# Redesigning a minibinder for ribosomal protein uL11B

The target was large ribosomal subunit protein uL11B from *Halalkalibacterium halodurans*.

Target sequence: MEKVIKQIVTINLEAGKANPAKVGKDLAPTGINLLGFCNQYNEMTKLQLGLVVPAKITIYEDRSFNVKLKTPPAAFLLKKYAGVEKGAAQPGKEVVGSITTQQLRTIAEIKLPDLNTTSIDRAMKIIAGTARNMGINIEDD

Starting binder: NRYLRRLQRRFRENQRQLRRAQRRLAAAGGKSARLKRKIKLLKFSLQLVRMVMRMEMADMAENQ

Predicted complex (target, then binder):
């Protein structure tokens, strides 16, 4: 007999750095074991320090949970490759950084399973749109 | 798995580019900020591709 899903929560966390204080606001109302989640997440992400690795948490009515990791957010990846801390305050009027087409393709390939497409070309267009909204240009290699 | 093969190809390509950039930096006597940044970003790309390959292999094992 399958367990009954109570709710699904996705949270952005830094790999290896989950603790009950950081997740309590989002997860304490769910009734799950916060320390148990944090320990599992940190073990699952111990090789990805320095990344933001979202956790999709499926919570069942018996307060058990399943954790599935998602790919880093596109904004995080774009800022990292462009070498910027923040996106543009006025996208379209200011450029805060740039990435190459090769880096765009890499990001698109990384994000592909979390995007609503199987086409790398379409994925690249999606990521390019996000870059434009952040003031990050795409330049030829 | 087609996606996994794409990631493996990307990983190999990034490794080749990293080795080339490291050789060029050594030939420049370690004095190229541009090459140092390129190497840093290639290492970051390898970390990302490795992570996603692990995630994909885990998803395949769970769904079997």
């Amino acid at each position: 007999m399958e367990k009954v899903i109570k709710q699904i929560v996705t949270i952005n966390l830094e790999a290896g750095k989950a603790n009950p204080a950081k997740v309590g606001k989002d997860l304490a109302p769910t009734g799950i074991n916060l320390l148990g989640f944090c320990n599992q997440y940190n073990e699952m992400t111990k090789l990805q320090l320095g990344l933001v690795v979202p956790a999709k948490i499926t919570i069942y009515e018996d307060r058990s949970f399943n954790v599935k990791l998602k790919t880093p957010p596109a904004a995080f990846l774009l800022k990292k490759y462009a070498g910027v801390e923040k996106g543009a305050a006025q996208p379209g009027k200011e450029v805060v950084g740039s990435i190459t087409t090769q880096q765009l393709r890499t990001i698109a390939e990384i994000k592909l399973p979390d995007l609503n497409t199987t086409s790398i070309d379409r994925a690249m267009k999606i990521i390019a749109g996000t870059a434009r909204n952040m003031g990050i240009n795409i330049e030829d290699d | 798995n087609r996606y996994l093969r794409r990631l493996q190809r990307r990983f190999r390509e990034n490794q080749r580019q990293l080795r080339r950039a490291q050789r060029r930096l050594a030939a420049a006597g370690g004095k190229s900020a541009r090459l140092k940044r390129k190497i840093k970003l290639l290492k970051f790309s390898l970390q990302l591709v490795r992570m996603v390959m692990r995630m994909e292999m885990a998803d395949m094992a769970e769904n079997q």

All structures and outcomes were computed, not measured, with each change judged by how a prediction model scored the interface.

## Trial 1: K31R

K31R ranked level with the starting design, which remained the template, the best design so far. Neither lysine nor arginine made steady contact with the target from this binder loop.

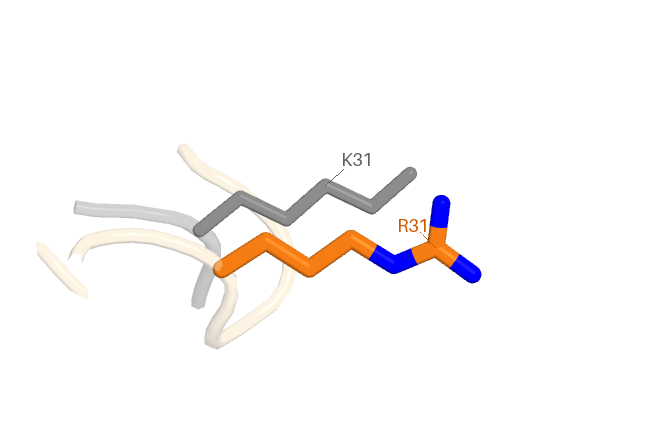
K31R, with the old side chain gray and the new one orange; target residues, blue in other close-ups, are too distant to appear. The close-ups each come from a single predicted structure, whose polar contacts are dashed; the description keeps to bonds found in a majority of the models.

## Trial 2: R10T/K43H/M55Q

R10T/K43H/M55Q ranked higher and became the template. On binder helix 1, R10 had paired with target E109 but lay near the positive target R105. Threonine removed both interactions and rested against target T106, while binder L7 and N14 gained contacts. On helix 2, position 43 stayed out of contact, and Q55 only grazed target L69, K70 and T71, where methionine had packed. Relief of charge repulsion may have helped, but no change was tested alone.

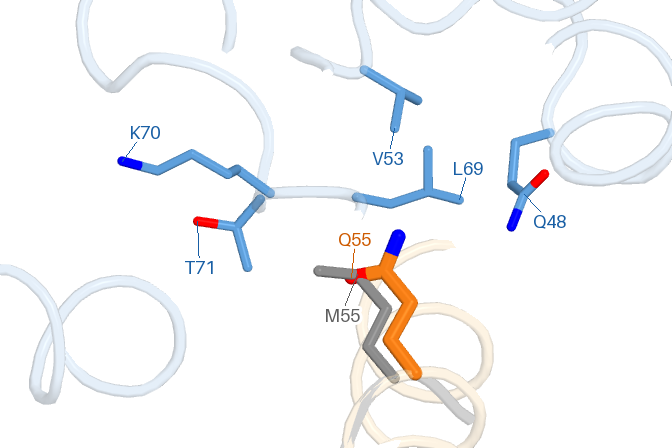
M55Q beside target Q48, V53, L69, K70 and T71.

## Trial 3: F44L/Q55I

F44L/Q55I scored about the same as the template and was not kept. The smaller L44 retained target K80 and Y81 but lost target L51 and L77, while I55 settled against target L69. A loss and a gain in nonpolar packing may have cancelled.

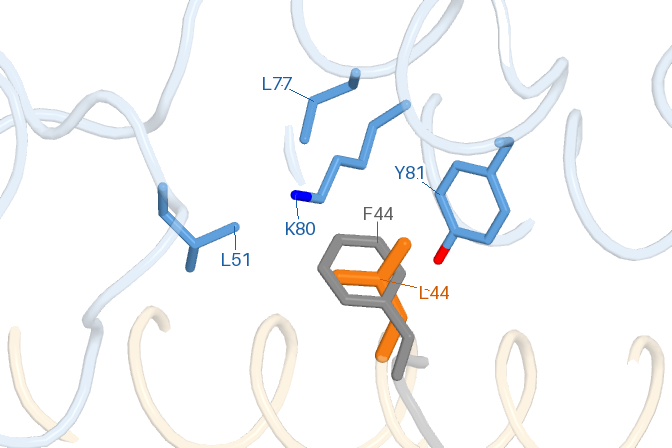
F44L with target L51, L77, K80 and Y81.

## Trial 4: L41A/L48W

L41A/L48W was predicted to weaken binding greatly and was discarded. Alanine gave up most of leucine's contact with target Y81. Binder L48 had nestled among target P72, L77 and I110; tryptophan lost L77 and spread toward target Q48, L51, V53 and T71. Either lost packing or excess bulk could have been responsible.

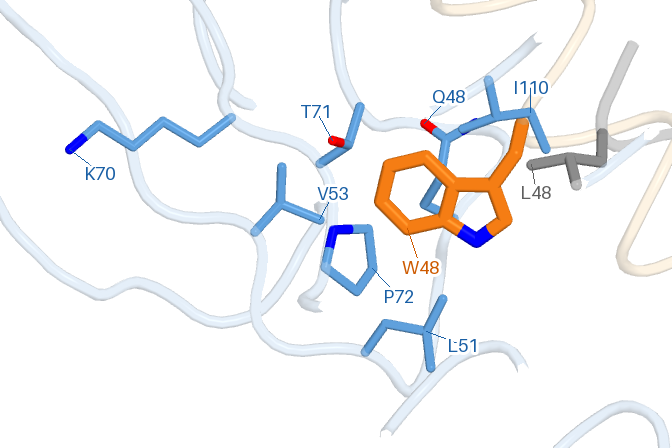
L48W among target Q48, L51, V53, K70, T71, P72 and I110.

## Trial 5: E13R/Q55I

E13R/Q55I scored slightly above the template and replaced it. Binder E13 had only brushed target Q102. Arginine hydrogen-bonded to target Q102 and T106 and formed a salt bridge with target E109, despite lying against target R105; binder R6 lost its own bridge. I55 again packed against target L69. The gain could have come from either helix.

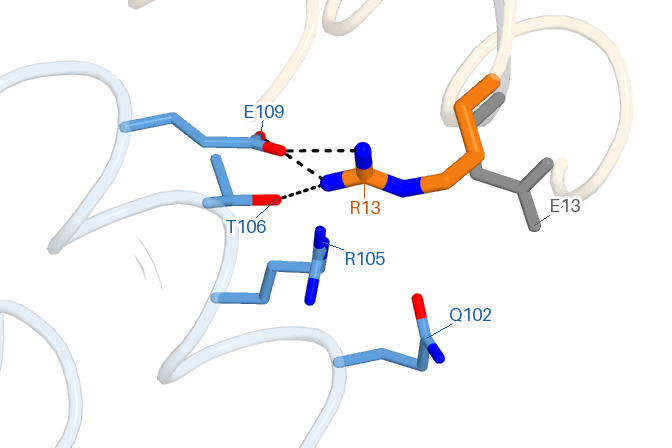
E13R with target Q102, R105, T106 and E109.

## Trial 6: R6I/A21V

R6I/A21V left the ranking essentially unchanged, and the template stood. I6 lay against target E109, as arginine had, and traded target L112 for I120, suggesting that a charge was dispensable here. Binder position 21 had no lasting contact in either form.

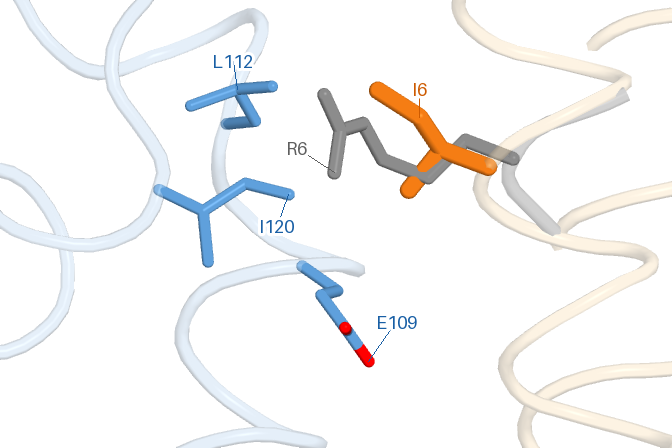
R6I near target E109, L112 and I120.

## Trial 7: V52A

V52A was slightly superior by the score and was carried forward. Valine had packed against target T71 and I110, which alanine scarcely reached, but binder I55 gained contact with target K70. The smaller side chain may have let helix 2 seat more comfortably.

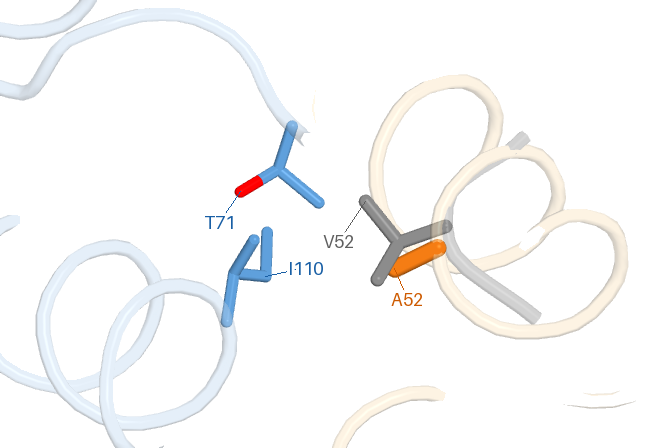
V52A beside target T71 and I110.

## Trial 8: T10M/S45T

T10M/S45T ranked lower and was dropped. Methionine spread across target T106, E109 and I110 but could not replace threonine's hydrogen bond to E109, and binder L7 lost its hold on target I110. T45 preserved serine's hydrogen bond to target Y81, making position 10 the likelier, though unproven, cause.

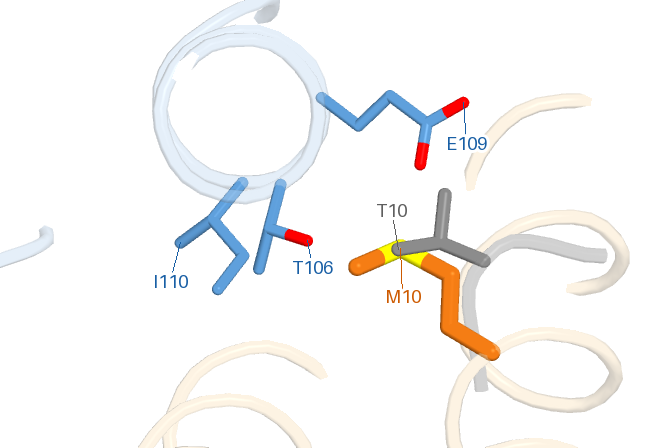
T10M with target T106, E109 and I110.

## Trial 9: I55W

With I55W, the design scored below the template, so isoleucine stayed. Tryptophan kept the contacts with target L69, K70 and T71 and added target V53. On the other helix, however, binder Y3 shifted and R6 and L7 lost packing, suggesting that the large ring altered how the whole binder sat.

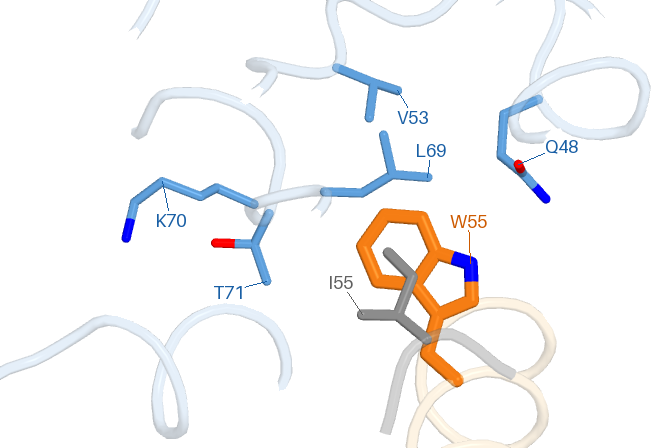
I55W against target Q48, V53, L69, K70 and T71.

## Trial 10: T10R/I55Q

T10R/I55Q was inferior by the score and was set aside. Arginine formed a salt bridge with target E109 and a hydrogen bond with target Q102, but again brought positive charge near target R105. The polar Q55 surrendered isoleucine's packing on target L69, K70 and T71. Both changes were plausible liabilities.

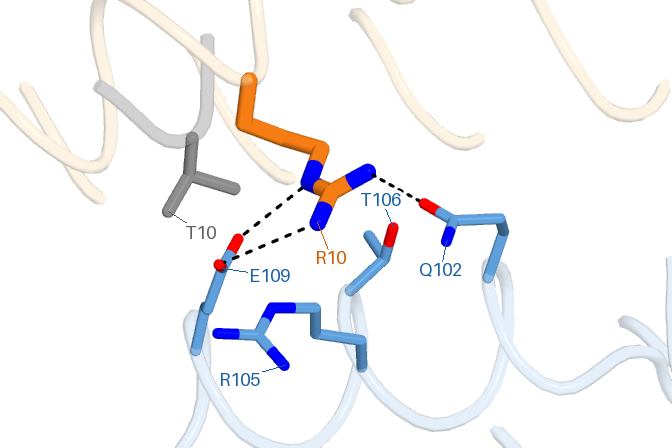
T10R among target Q102, R105, T106 and E109.

## Trial 11: R13D/R54Q/E62D

R13D/R54Q/E62D roughly tied with the template and was not adopted. The short, acidic D13 lost all of arginine's contacts, D62 lost a hydrogen bond to target N66, and position 54 remained marginal. Binder R6 took over the salt bridge to target E109, and binder N14 bonded to target Q102, so neighbouring residues may have compensated.

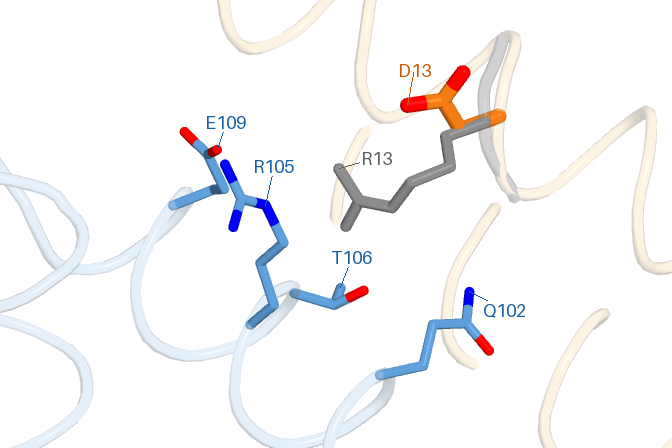
R13D with target Q102, R105, T106 and E109.

## Trial 12: Q17N/M51Q/D59E

Weaker binding was predicted for Q17N/M51Q/D59E, and the template was retained. N17 kept the hydrogen bond to target Q102, and E59, like aspartate, hardly met target K68. Binder Q51 still lay against target Q48 and L51 but lost target P72. A polar amide probably suited this largely nonpolar patch less well than methionine, although its effect was not isolated.

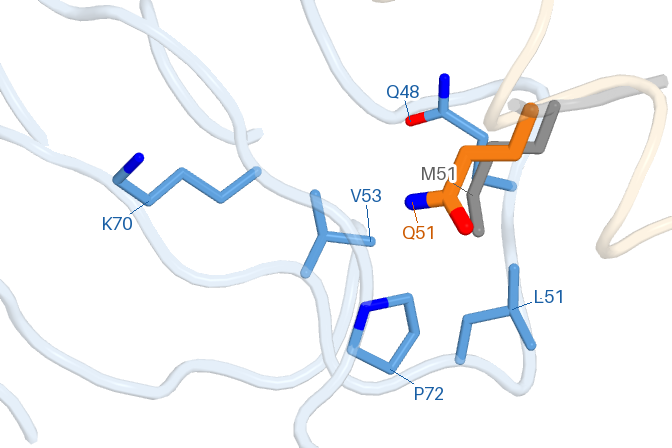
M51Q beside target Q48, L51, V53, K70 and P72.

## Trial 13: T10N

T10N made little difference to the score and was not kept. Asparagine preserved the hydrogen bond to target E109 and added one to target T106, while binder R13 lost its bonds to target Q102 and T106. The polar contacts appeared to be redistributed without net benefit.

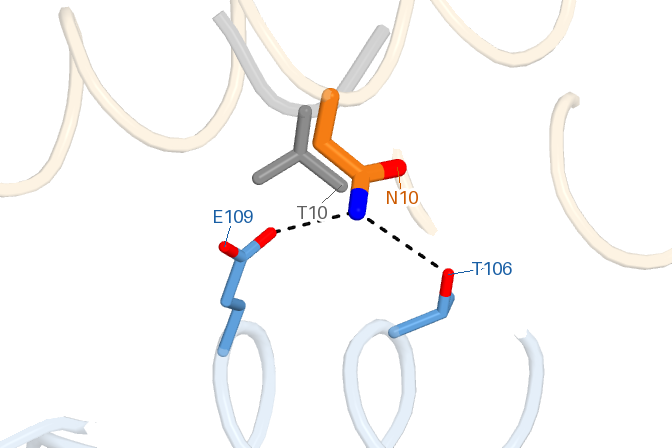
T10N with target T106 and E109.

## Trial 14: Q17Y/N63E

Q17Y/N63E ranked alongside the template, which stayed in place. Tyrosine replaced a hydrogen bond to target Q102 with packing against it. Position 63 lost a glancing contact with target K68, which paired with binder E62. These peripheral positions seemed tolerant.

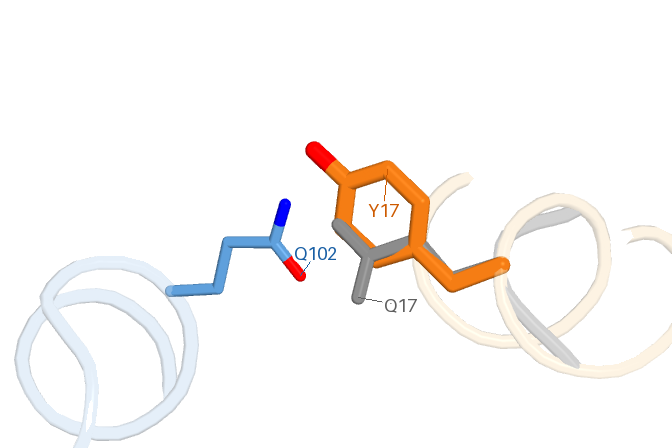
Q17Y next to target Q102.

## Trial 15: Y3L/V49H

Y3L/V49H scored far below the template and was rejected. Leucine packed against target L112 and P113 but lacked tyrosine's hydrogen bond to the backbone of target I110. H49 still touched I110, placing a larger, more polar group against that hydrophobic side chain, and binder L7 lost contact with it. Either change could have disturbed the fit there.

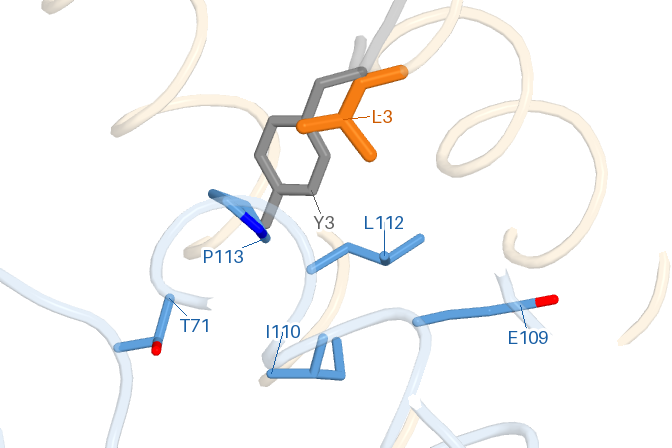
Y3L with target T71, E109, I110, L112 and P113.

## Trial 16: D59W

D59W was predicted to leave binding about the same and was not carried forward. Tryptophan lay against target K68, which aspartate had only skimmed. Extra packing near the end of helix 2 apparently added little.

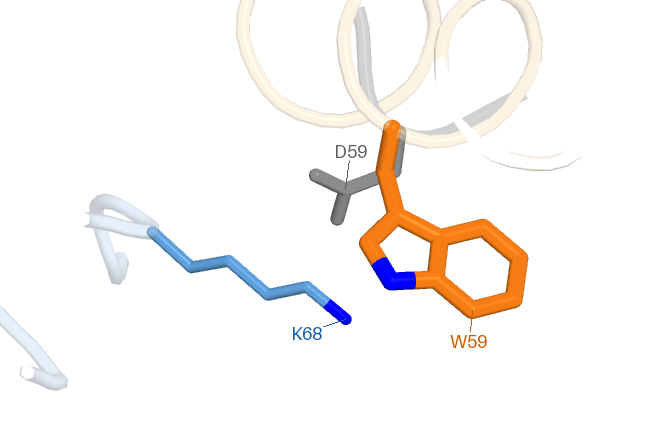
D59W beside target K68.

## Trial 17: T10K/R13Y

T10K/R13Y ranked lower than the template and was discarded. K10 formed a salt bridge with target E109 and hydrogen bonds with target Q102 and T106. Y13 engaged only target Q102, and binder N14 and Q17 lost their hydrogen bonds. The long lysine may have displaced its neighbours, but tyrosine's share could not be separated.

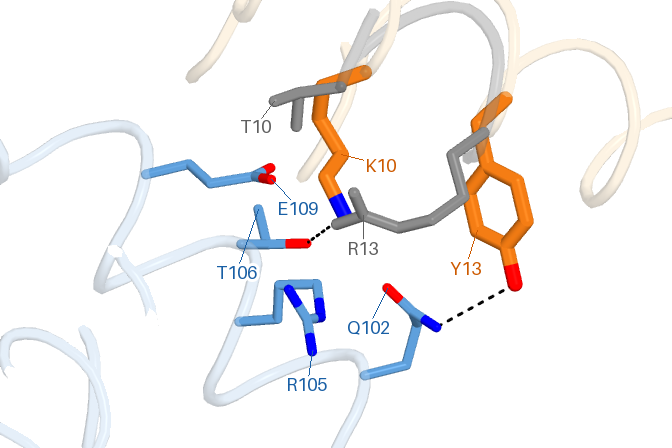
T10K/R13Y with target Q102, R105, T106 and E109.

## The final design and what the target favors

The best design emerged from trial 7. It carried R10T/E13R/K43H/V52A/M55I, had a confidently predicted interface, and ranked far higher than the start.

Final binder: NRYLRRLQRTFRRNQRQLRRAQRRLAAAGGKSARLKRKIKLLHFSLQLVRMAMRIEMADMAENQ

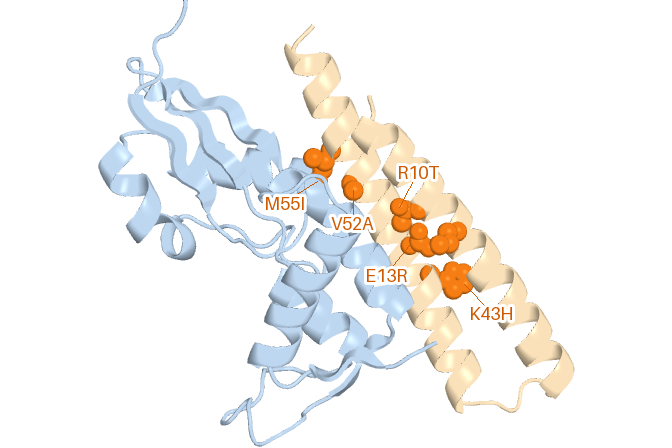
The final complex, with the target pale blue, the binder pale orange and side chains that differ from the start as orange spheres.

The predictions favor a hydrophobic face on binder helix 2. L41, F44, L48 and V49 covered the patch around target L77, Y81 and I110, while binder M51 and I55 extended the face toward target P72 and L69. Alanine was slightly preferred to valine at binder position 52, and isoleucine was preferred to tryptophan at 55.

On helix 1, they favor Y3 and L7 against target I110, and a compact polar residue, threonine or asparagine, at position 10 facing target E109. Binder R13, N14 and Q17 supplied further hydrogen bonds, though positions 13 and 17 tolerated some replacements, as did 6, 44 and 59.

The predictions argue against long side chains at binder position 10 and glutamine at 51, and most strongly against L41A/L48W and Y3L/V49H. These warnings all came from combined changes, so the cost of each one alone remains uncertain.